# Substitutions in an antibody Fv directed at a Thermosphaera aggregans DNA-binding protein

The starting design is an antibody Fv that sits across a largely helical face of its target, a DNA-binding protein from Thermosphaera aggregans. The structures and binding effects described here, however plausible, are computed rather than measured.

Target sequence: MEKDIEKLKKEIISLIDESTLPVIKEAFYSNPDVEAVMEKLYEQWESNNHAGIPLDYATYEELLLLHKVAKKVVNSPHEELSRSRMRRAMGLPEKTEEKKSGWKRLFKKA

Starting design: VH: QVKLVESGGGVVQPGRSLRLSCEASGFTFGSDSSHWVRQAPGKGLEWVAVIGSSGSKKYYADSVKGRFTISRDNSKNTVFMQMDSLRAEDTAVYYCHRIEFPGGRFFFYWGQGTLVTVSS VL: DIQMTQSPSTLSASVGDRVTITCRASQSVSDYLAWYQQKAGKAPKLLIYKATYLESGVPSRFSGSGSETDFTLTISSLQPDDVATYYCQQYYSPEWTFGQGTKVEIK

Folding the sequences together gives this model.
């Protein structure tokens, strides 16, 4: 169990966070299921004084979900990732600054 | 908020070496792509190199490949660029640049630059 | 490498004019396109990311449009503070490329 947790975290980091390709990161982090999980993890990480990394706060089930999406993303053609993301965003204001997300405030410029 | 400070620039003769450093302060996520971008006097911006967050993925512009090496020490939150066999055309202000994408938005950070002058 | 071609190289306009700068990529970069403003002796300042998103703190007279290969930066009413050199940049690939720059001047 703990051994599998560390393996899943390392694989997610290797597939997504270590990528130098914005299309990979955006496709992963903009996935609605990933966004829901990561919002929770960022809040936990913040309330623990930024100890470790956000993934350290994930349950095994959350890591399985994140890993499944990460594998799907890295195995998809980049053009398809871009099209899918743009299609999902069609109903959202593209030029509207986000004002209400708590965890995204950590990264806003002052 | 992340702040980036470059150091290590100076005046050197062709064929010599310099090592640039870019130290980051503030909250960082460990999911960044860190880049070097240079600008020769009176010229445009030229991308030089990138390193992924763990240091395992690296890419270089053709103009510097084989001569420049990007690296990082995450315990010091610092990215380096070793510049060997320097040429006059490497004269530029070197900026470090970091993109972070913490779950839904790109954040772009630039340092103020460090000048490298290569002249005979 | 993905080439980014900006047009024009230099642009002269009056205060209040609508200014348009174009950027063409040699292959699709999706919407991973940024626009920068740079004044002499300073680091580039991000204006637009993802082709159309206005960066926080940037005046609303700046806007970006386009996707894939053809992109436009528009200044709806040129102000004296907008005298600068403007660059487009693709960040679709790990090997970034910049346009050659557009110098904007007041007549």
């Amino acid at each position: 169990m703990e051994k599998d947790i560390e393996k899943l975290k390392k694989e997610i980091i290797s597939l997504i966070d270590e990528s130098t390709l914005p299309v990979i990161k955006e496709a992963f982090y903009s996935n609605p299921d990933v966004e829901a999980v990561m919002e929770k993890l960022y809040e936990q990480w913040e309330s623990n004084n930024h100890a470790g990394i956000p993934l350290d706060y994930a349950t095994y089930e959350e890591l399985l979900l994140l890993h499944k999406v990460a594998k799907k993303v890295v195995n998809s053609p980049h053009e398809e990732l871009s099209r899918s993301r743009m299609r999902r965003a069609m109903g959202l204001p593209e030029k509207t600054e986000e004002k209400k997300s708590g965890w995204k405030r950590l990264f806003k410029k002052a | 908020q992340v702040k980036l400070v470059e150091s290590g620039g100076g005046v050197v003769q062709p064929g010599r070496s310099l090592r640039l450093s870019c130290e980051a302060s503030g909250f960082t996520f460990g999911s960044d792509s860190s880049h070097w971008v240079r600008q020769a006097p009176g010229k445009g911006l030229e991308w030089v190199a990138v390193i992924g967050s763990s240091g395992s993925k690296k890419y270089y512009a053709d103009s510097v490949k084989g001569r420049f090496t990007i690296s990082r020490d995450n315990s010091k939150n610092t990215v380096f660029m070793q510049m060997d066999s320097l040429r006059a055309e490497d004269t530029a202000v070197y900026y470090c640049h970091r993109i972070e994408f913490p779950g839904g938005r790109f954040f772009f950070y630039w340092g103020q630059g460090t000048l490298v002058t290569v002249s005979s | 490498d993905i080439q980014m071609t900006q047009s024009p190289s230099t642009l002269s306009a009056s205060v209040g004019d609508r200014v348009t700068i174009t950027c063409r990529a040699s292959q699709s970069v999706s919407d991973y396109l940024a626009w920068y403003q740079q004044k002499a002796g300073k680091a580039p300042k991000l204006l637009i990311y993802k082709a159309t998103y206005l960066e926080s703190g940037v005046p609303s007279r700046f806007s970006g449009s386009g996707s894939e290969t053809d992109f436009t930066l528009t200044i709806s009413s040129l102000q004296p503070d907008d005298v600068a050199t403007y660059y487009c940049q693709q960040y679709y690939s790990p090997e970034w490329t910049f346009g050659q720059g557009t110098k904007v001047e007041i007549k």

The prefixes H: and L: mark the binder's heavy and light chains, and unprefixed residues belong to the target. Numbering is sequential along each chain.

In CDR-H1, H:Phe27 rests on His50 and H:Phe29 lies against Tyr42 and Trp45. CDR-H2 meets Asp17, Glu18 and Thr20, while CDR-H3 covers the helix bearing Pro22, Lys25, Glu26 and Tyr29 and reaches the target's C-terminal tail. L:Tyr32 and L:Lys50 converge on Glu26. This design is the first running best.

## 1. H:Gly103 to Ile and L:Tyr32 to Val

The predicted effect of this pair is a large drop in affinity. Beforehand, H:Gly103 grazes Tyr42, Trp103 and Lys104, while L:Tyr32 covers Pro22 and Val23 and hydrogen-bonds to Glu26. The mutant cannot be placed reliably, so its contacts are unknown. Added bulk in CDR-H3, loss of the aromatic ring, or both could be responsible. Neither substitution is kept.

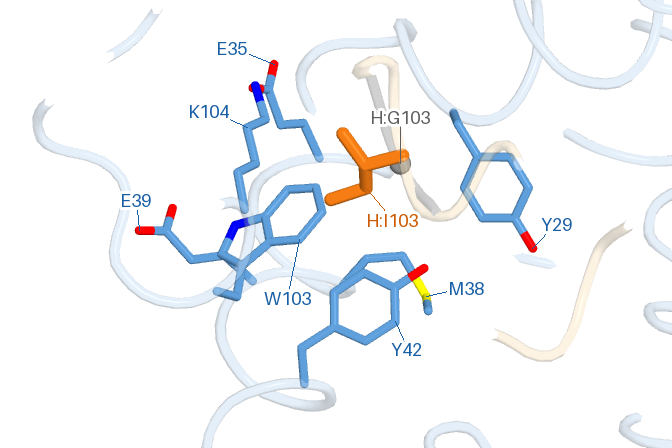
H:Gly103 to Ile is overlaid on the earlier pose, with the old residue gray, the new one orange and target residues including Tyr42, Trp103 and Lys104 blue. Each close-up shows one of several predicted models, with close polar atoms joined by dashes; the discussion ignores those that don't recur across predictions.

## 2. H:Pro102 to Arg and L:Tyr53 to Arg

In silico, these substitutions should leave affinity about where it is. H:Pro102 leans on Phe107, whereas its replacement finds no lasting partner. L:Tyr53 only skims Glu94, and L:Arg53 lies near the similarly charged Arg85. Neither arginine gains a favorable contact, and the starting design stands.

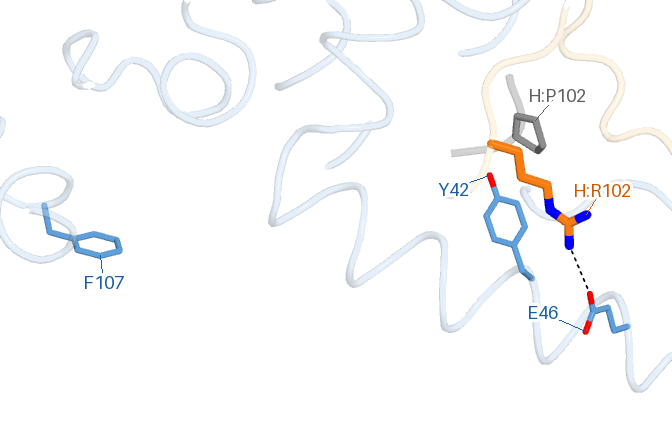
H:Pro102 to Arg is shown with Tyr42, Glu46 and Phe107.

## 3. H:Ser54 to Leu and H:Gly104 to Ala

If we introduce this pair, we expect tighter binding. H:Leu54 gives up the serine's side-chain hydrogen bond to Glu18 but bonds to it through the backbone and reaches the nonpolar Ile13. The backbones of H:Ser53 and H:Gly55 also engage Glu18. H:Ala104 settles against Ser30, where glycine only brushed Tyr29. These gains may outweigh the lost contacts of H:Phe101 with Glu26 and Tyr29, though neither substitution can be credited alone. Both are carried forward.

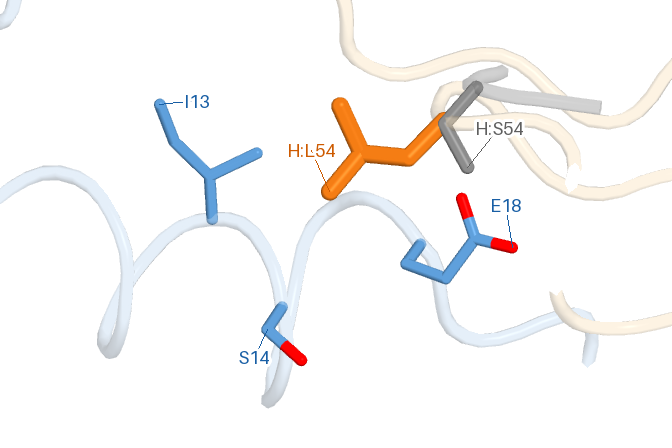
H:Ser54 to Leu is shown with Ile13, Ser14 and Glu18.

## 4. H:Ser31 to Asn and H:Pro102 to Arg

By the model's reckoning, this mutant is a stronger binder than the running best. H:Asn31 loses the serine's hydrogen bond to Asp17 but stays against it, bonding to Tyr29 and, through its backbone, to Lys25. H:Arg102 lies on Tyr42 instead of the proline's partner, Phe107. The longer amide plausibly suits this polar patch, although the arginine may also contribute in this background. Both substitutions are kept.

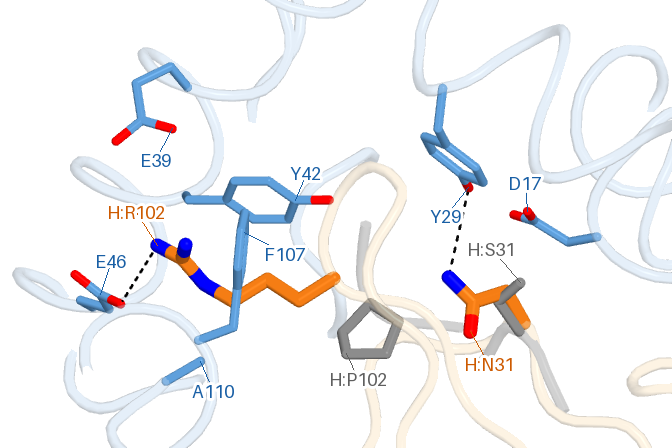
H:Ser31 to Asn and H:Pro102 to Arg appear with Asp17, Tyr29, Tyr42 and Phe107.

## 5. H:Arg102 to Gln and L:Pro94 to Lys

Together, these changes keep predicted affinity essentially unchanged. H:Gln102 rests on Tyr42 as the arginine does, suggesting that this contact needs no positive charge. L:Lys94 trades the proline's close fit against Leu21 for glancing contact with Thr20 and Leu21, at no evident net cost. The running best is retained.

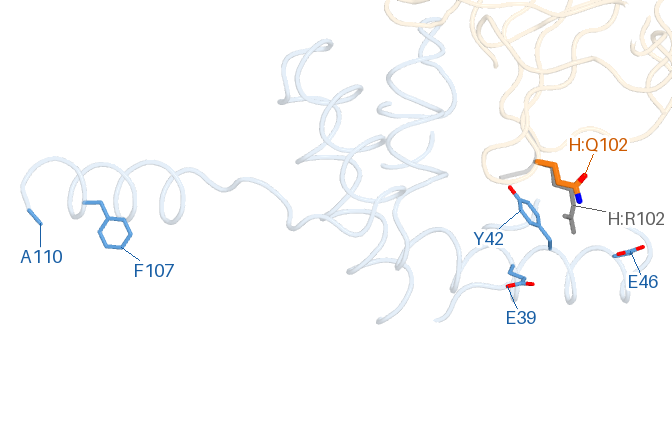
H:Arg102 to Gln is shown with Glu39, Tyr42 and Glu46.

## 6. H:Leu54 to Ser and L:Ser56 to Asn

In silico, this pair should not appreciably alter affinity. The restored H:Ser54 loses Ile13 but hydrogen-bonds to Glu18 through both side chain and backbone, so a polar contact may compensate for a nonpolar one. Neither L:Ser56 nor L:Asn56 engages the target consistently. The mutant is set aside.

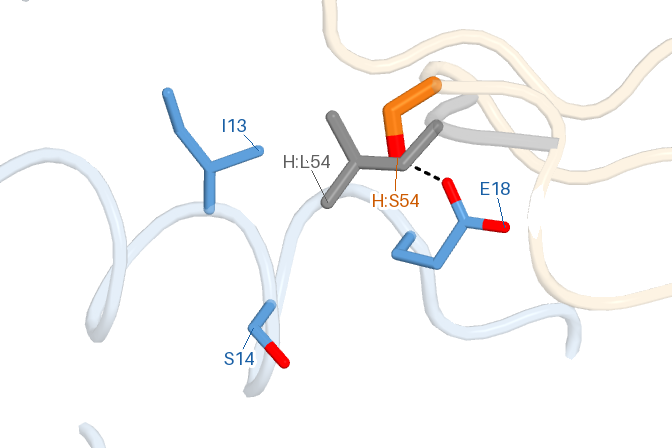
H:Leu54 to Ser appears beside Ile13, Ser14 and Glu18.

## 7. H:Gly103 to Ala and L:Leu54 to Phe

With these substitutions, we expect looser binding. H:Gly103 makes a backbone hydrogen bond to Tyr42 in the running best, and alanine leaves only a faint contact. Neither L:Leu54 nor L:Phe54 has a stable target partner. The loop may need glycine's small size or backbone freedom, though an indirect light-chain effect remains possible. Both changes are dropped.

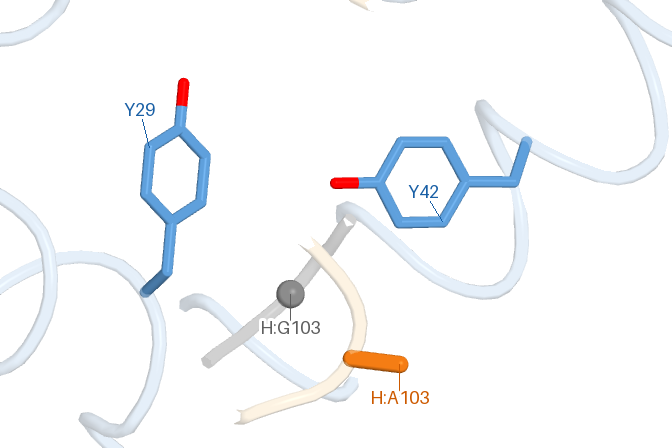
H:Gly103 to Ala is shown with Tyr29 and Tyr42.

## 8. H:Asn31 to Leu and L:Tyr53 to Ala

The model rates this mutant a weaker binder than the running best. H:Leu31 still touches Asp17 but lacks the hydrogen bonds to Lys25 and Tyr29. Neither L:Tyr53 nor L:Ala53 holds a target contact. Because leucine is close to asparagine in size, losing the polar amide is the likelier cause. Neither change is adopted.

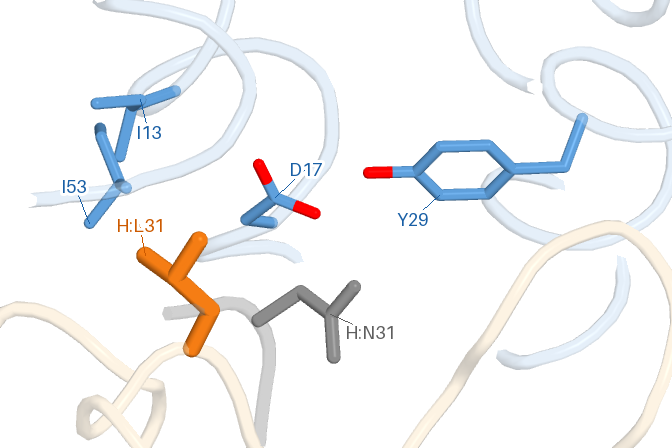
H:Asn31 to Leu appears with Ile13, Asp17, Tyr29 and Ile53.

## 9. H:Gly55 to Tyr and H:Phe106 to Tyr

The computed effect of these tyrosines is lower affinity. H:Tyr55 preserves the glycine's backbone bond to Glu18. H:Tyr106 gains a hydrogen bond to Glu26 but leaves Pro22, and H:Gly103 loses its bond to Tyr42. The new hydroxyl contact may not repay those losses, or CDR-H2 may accommodate a bulky ring poorly. The running best stands.

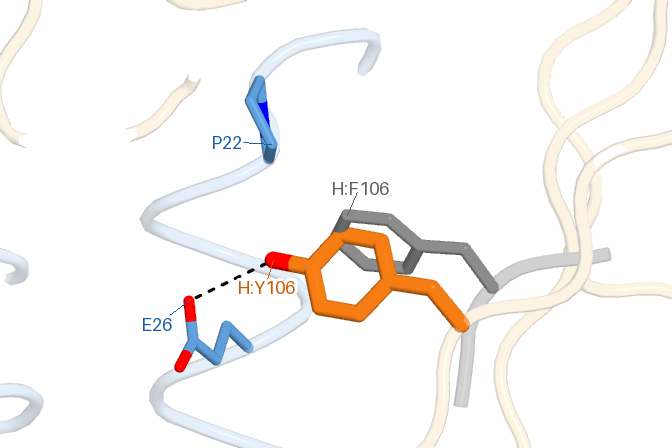
H:Phe106 to Tyr is shown with Pro22 and Glu26.

## 10. H:Gly30 to His and H:Phe106 to Asn

In silico, this pair should raise affinity. H:His30 sets its ring against Ile53, which glycine hardly reaches. H:Asn106 gives up the phenylalanine's hold on Pro22 and only skims Glu26. Meanwhile L:Lys50 fits more closely against Glu26 and H:Asn31 against Tyr29, although H:Ser33 and H:Gly103 lose hydrogen bonds. Added surface in CDR-H1 and less crowding near Glu26 are both plausible causes. Both substitutions are carried forward.

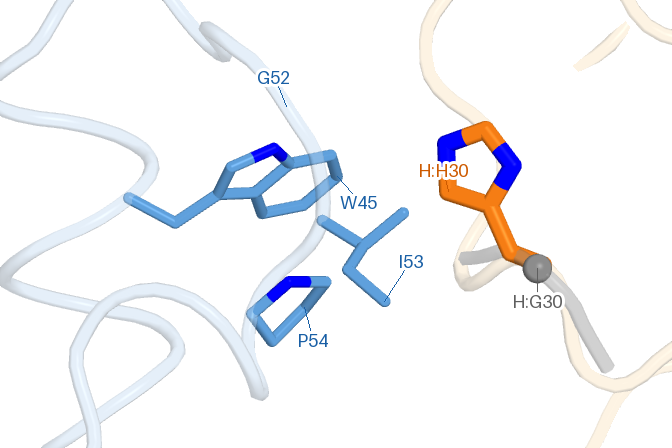
H:Gly30 to His appears with Trp45, Gly52, Ile53 and Pro54.

## 11. H:Leu54 to Asn and H:Phe101 to Asp

If we make these changes, we expect much looser binding. H:Asn54 keeps Glu18 but loses Ile13. H:Asp101 keeps Lys25 but loses Pro22, and the running best's salt bridge between H:Arg102 and Glu39 disappears. Since mutant 6 tolerates losing Ile13, suspicion falls on the aspartate, which replaces a nonpolar ring with a negative charge near Glu26. The pair is discarded.

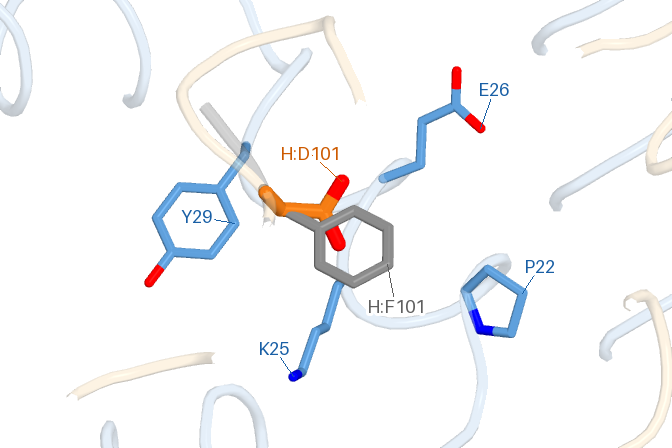
H:Phe101 to Asp is shown with Pro22, Lys25, Glu26 and Tyr29.

## 12. H:Phe29 to His and H:Leu54 to Thr

By the model's reckoning, this mutant binds about as well as the running best. H:His29 retains the phenylalanine's contact with Tyr42 but not with Trp45. H:Thr54, like serine, exchanges Ile13 for a side-chain hydrogen bond to Glu18. The changes may be individually mild or may cancel, and neither is kept.

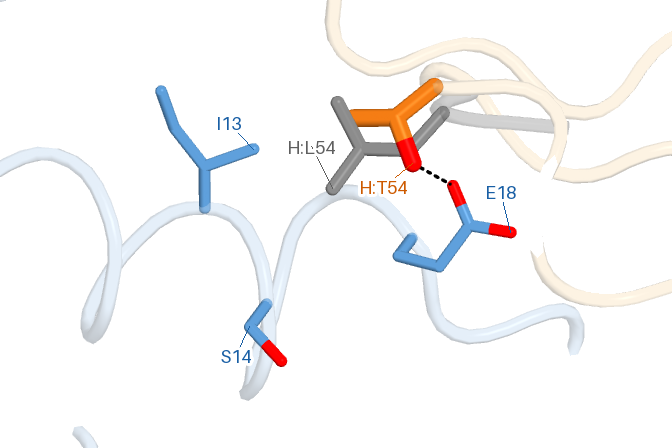
H:Leu54 to Thr appears beside Ile13, Ser14 and Glu18.

## 13. H:Ser56 to Lys and L:Tyr32 to Phe

This pair leaves modelled affinity much the same. H:Lys56 loses the serine's side-chain bond to Glu18 but keeps the backbone bond. L:Phe32 forfeits hydrogen bonds to Glu26 and Arg85 while lying against both, along with Pro22 and Val23. The ring therefore seems more important than its hydroxyl. The running best is unchanged.

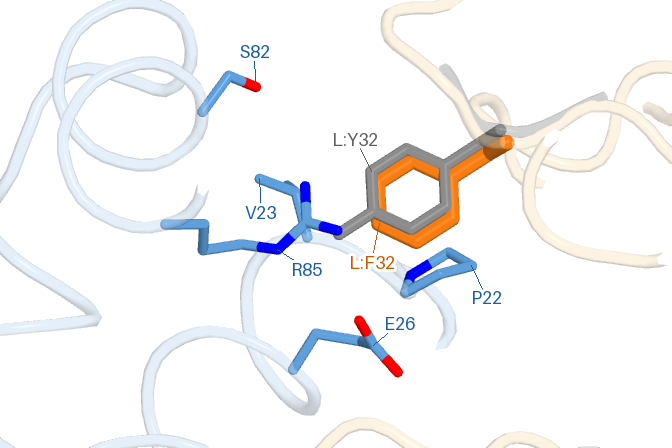
L:Tyr32 to Phe is shown with Pro22, Val23, Glu26 and Arg85.

## 14. H:Ala104 to Gly and H:Asn106 to Phe

In silico, these reversions should lower affinity. H:Gly104 loses the alanine's light contact with Glu26 and Ser30. H:Phe106 regains its fit against Pro22 and Glu26, yet H:His30 parts from Ile53, H:Asn31 from Tyr29 and H:Tyr59 from Thr20. A local gain in CDR-H3 appears to come at the other loops' expense. H:Ala104 and H:Asn106 stay.

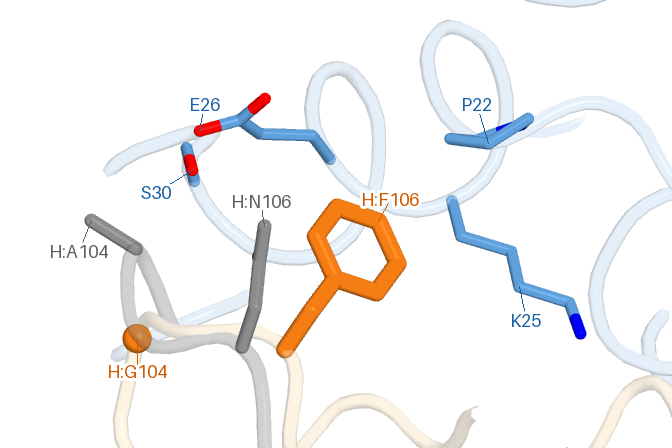
H:Asn106 to Phe and H:Ala104 to Gly appear with Pro22, Lys25, Glu26 and Ser30.

## 15. H:Asp32 to Trp and H:Lys57 to Tyr

On introducing these aromatics, we expect far looser binding. H:Trp32 loses the aspartate's backbone bond to Lys25 and merely grazes Tyr29. H:Tyr57 lies on Thr20 instead of bonding to Glu18. The binder shifts, separating H:Phe27 from His50 and H:Phe29 from Tyr42 and Trp45. One or both rings may be too bulky for the original pose, and neither is kept.

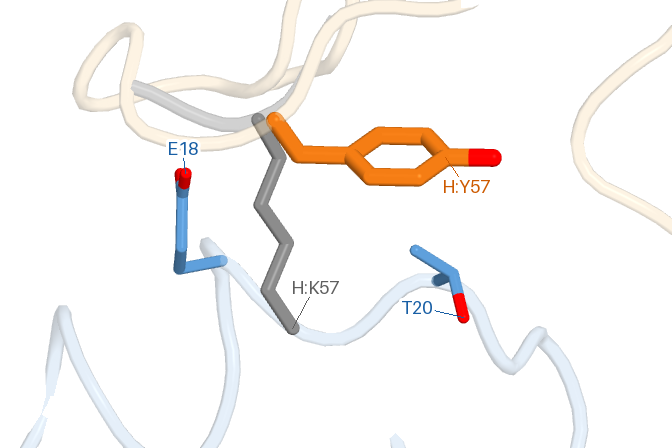
H:Lys57 to Tyr is shown with Glu18 and Thr20, with the old binder overlaid on the new pose.

## 16. H:Arg102 to Val and H:Gly103 to Leu

The model judges this mutant a weaker binder than the running best. H:Val102 touches Tyr42 and Phe107 but cannot form the salt bridge to Glu39. Unlike the lightly engaged glycine, H:Leu103 presses against Glu35, Tyr42, Trp103 and Phe107. However, H:His30 loses Ile53, and H:Asn31 loses Asp17 and Lys25. The added nonpolar contact may come at the cost of CDR-H1's fit. Both changes are dropped.

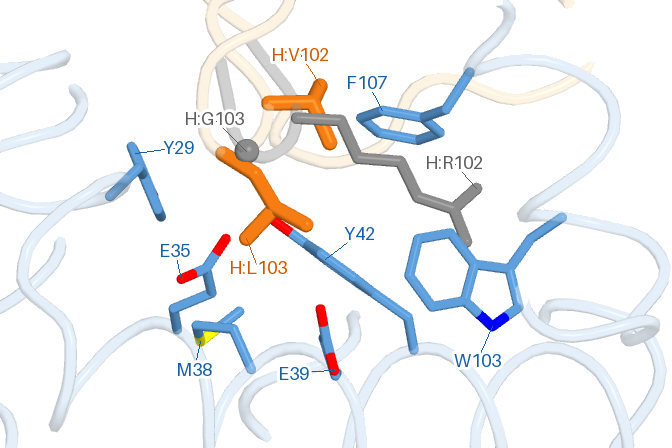
H:Gly103 to Leu and H:Arg102 to Val appear with Glu35, Glu39, Tyr42, Trp103 and Phe107.

## 17. H:Arg102 to Tyr and L:Pro94 to His

These substitutions have little net effect on predicted affinity. H:Tyr102 gives up the Glu39 salt bridge, stays on Tyr42 and reaches Gly102, Trp103 and Leu106. L:His94 keeps the proline's contact with Leu21 and adds a hydrogen bond to Thr20. The gains may simply balance the losses, and the running best is retained.

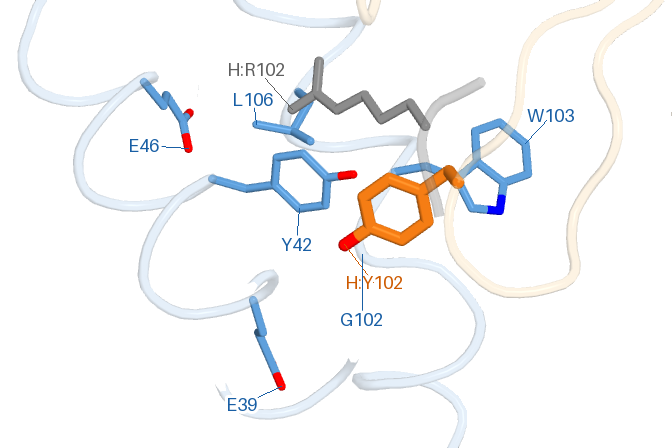
H:Arg102 to Tyr is shown with Glu39, Tyr42, Trp103 and Leu106.

## 18. H:Leu54 to Thr and L:Lys50 to Arg

In silico, this pair should hold affinity roughly steady. H:Thr54 again trades Ile13 for a hydrogen bond to Glu18. L:Arg50 reproduces both the lysine's salt bridge to Glu26 and its proximity to the positive Arg85, consistent with a conservative exchange. Neither is adopted.

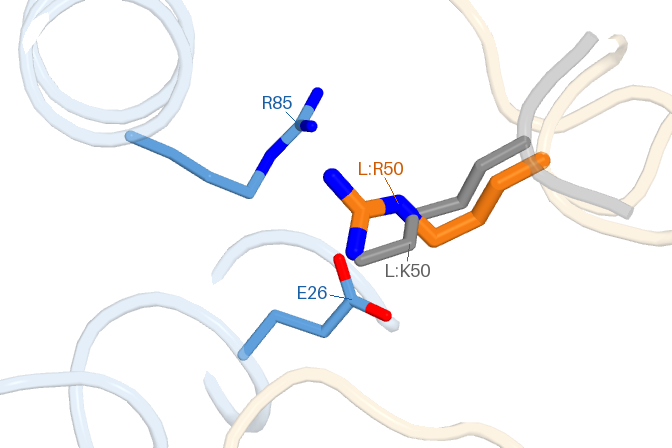
L:Lys50 to Arg appears with Glu26 and Arg85.

## The final design and what the target favors

The overall best is mutant 10, which is predicted to bind far better than the starting design. It carries H:Gly30 to His, H:Ser31 to Asn, H:Ser54 to Leu, H:Pro102 to Arg, H:Gly104 to Ala and H:Phe106 to Asn.

Final design: VH: QVKLVESGGGVVQPGRSLRLSCEASGFTFHNDSSHWVRQAPGKGLEWVAVIGSLGSKKYYADSVKGRFTISRDNSKNTVFMQMDSLRAEDTAVYYCHRIEFRGARNFFYWGQGTLVTVSS VL: DIQMTQSPSTLSASVGDRVTITCRASQSVSDYLAWYQQKAGKAPKLLIYKATYLESGVPSRFSGSGSETDFTLTISSLQPDDVATYYCQQYYSPEWTFGQGTKVEIK

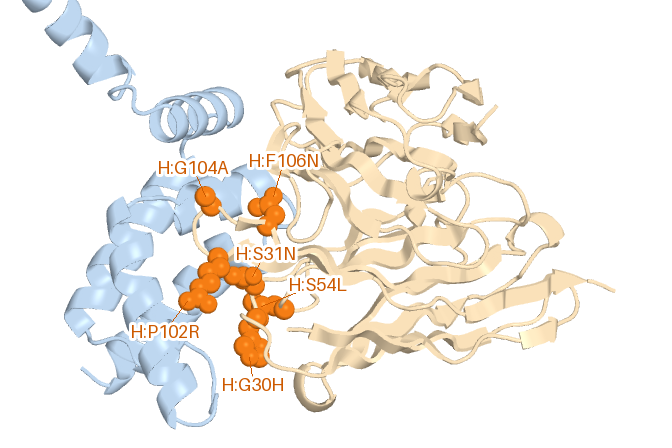
The final complex is shown with the target pale blue, the binder pale orange and side chains that differ from the start as orange spheres.

Because every mutant pairs two substitutions, preferences at single positions are inferences. The predictions favor aromatic rings over the Pro22 helix, supplied by H:Phe101 and by L:Tyr32 or its phenylalanine counterpart. Beside them, L:Lys50, or an arginine there, pairs with Glu26, and L:Asp31 with Arg85. Glu18 is held largely by the backbone from H:Ser53 to H:Lys57, and serine or threonine serves about as well as H:Leu54.

In CDR-H1, the predictions favor H:His30 against Ile53 and the polar H:Asn31 by Asp17 and Tyr29, alongside rings facing His50 and Tyr42. In CDR-H3, they favor the compact H:Gly103, H:Ala104 and H:Asn106, while glutamine or tyrosine can replace H:Arg102 on Tyr42. They disfavor an acid in place of H:Phe101, a small residue in place of L:Tyr32, bulky rings in place of H:Asp32 and H:Lys57 together, and extra CDR-H3 bulk that gains local contact while loosening CDR-H1.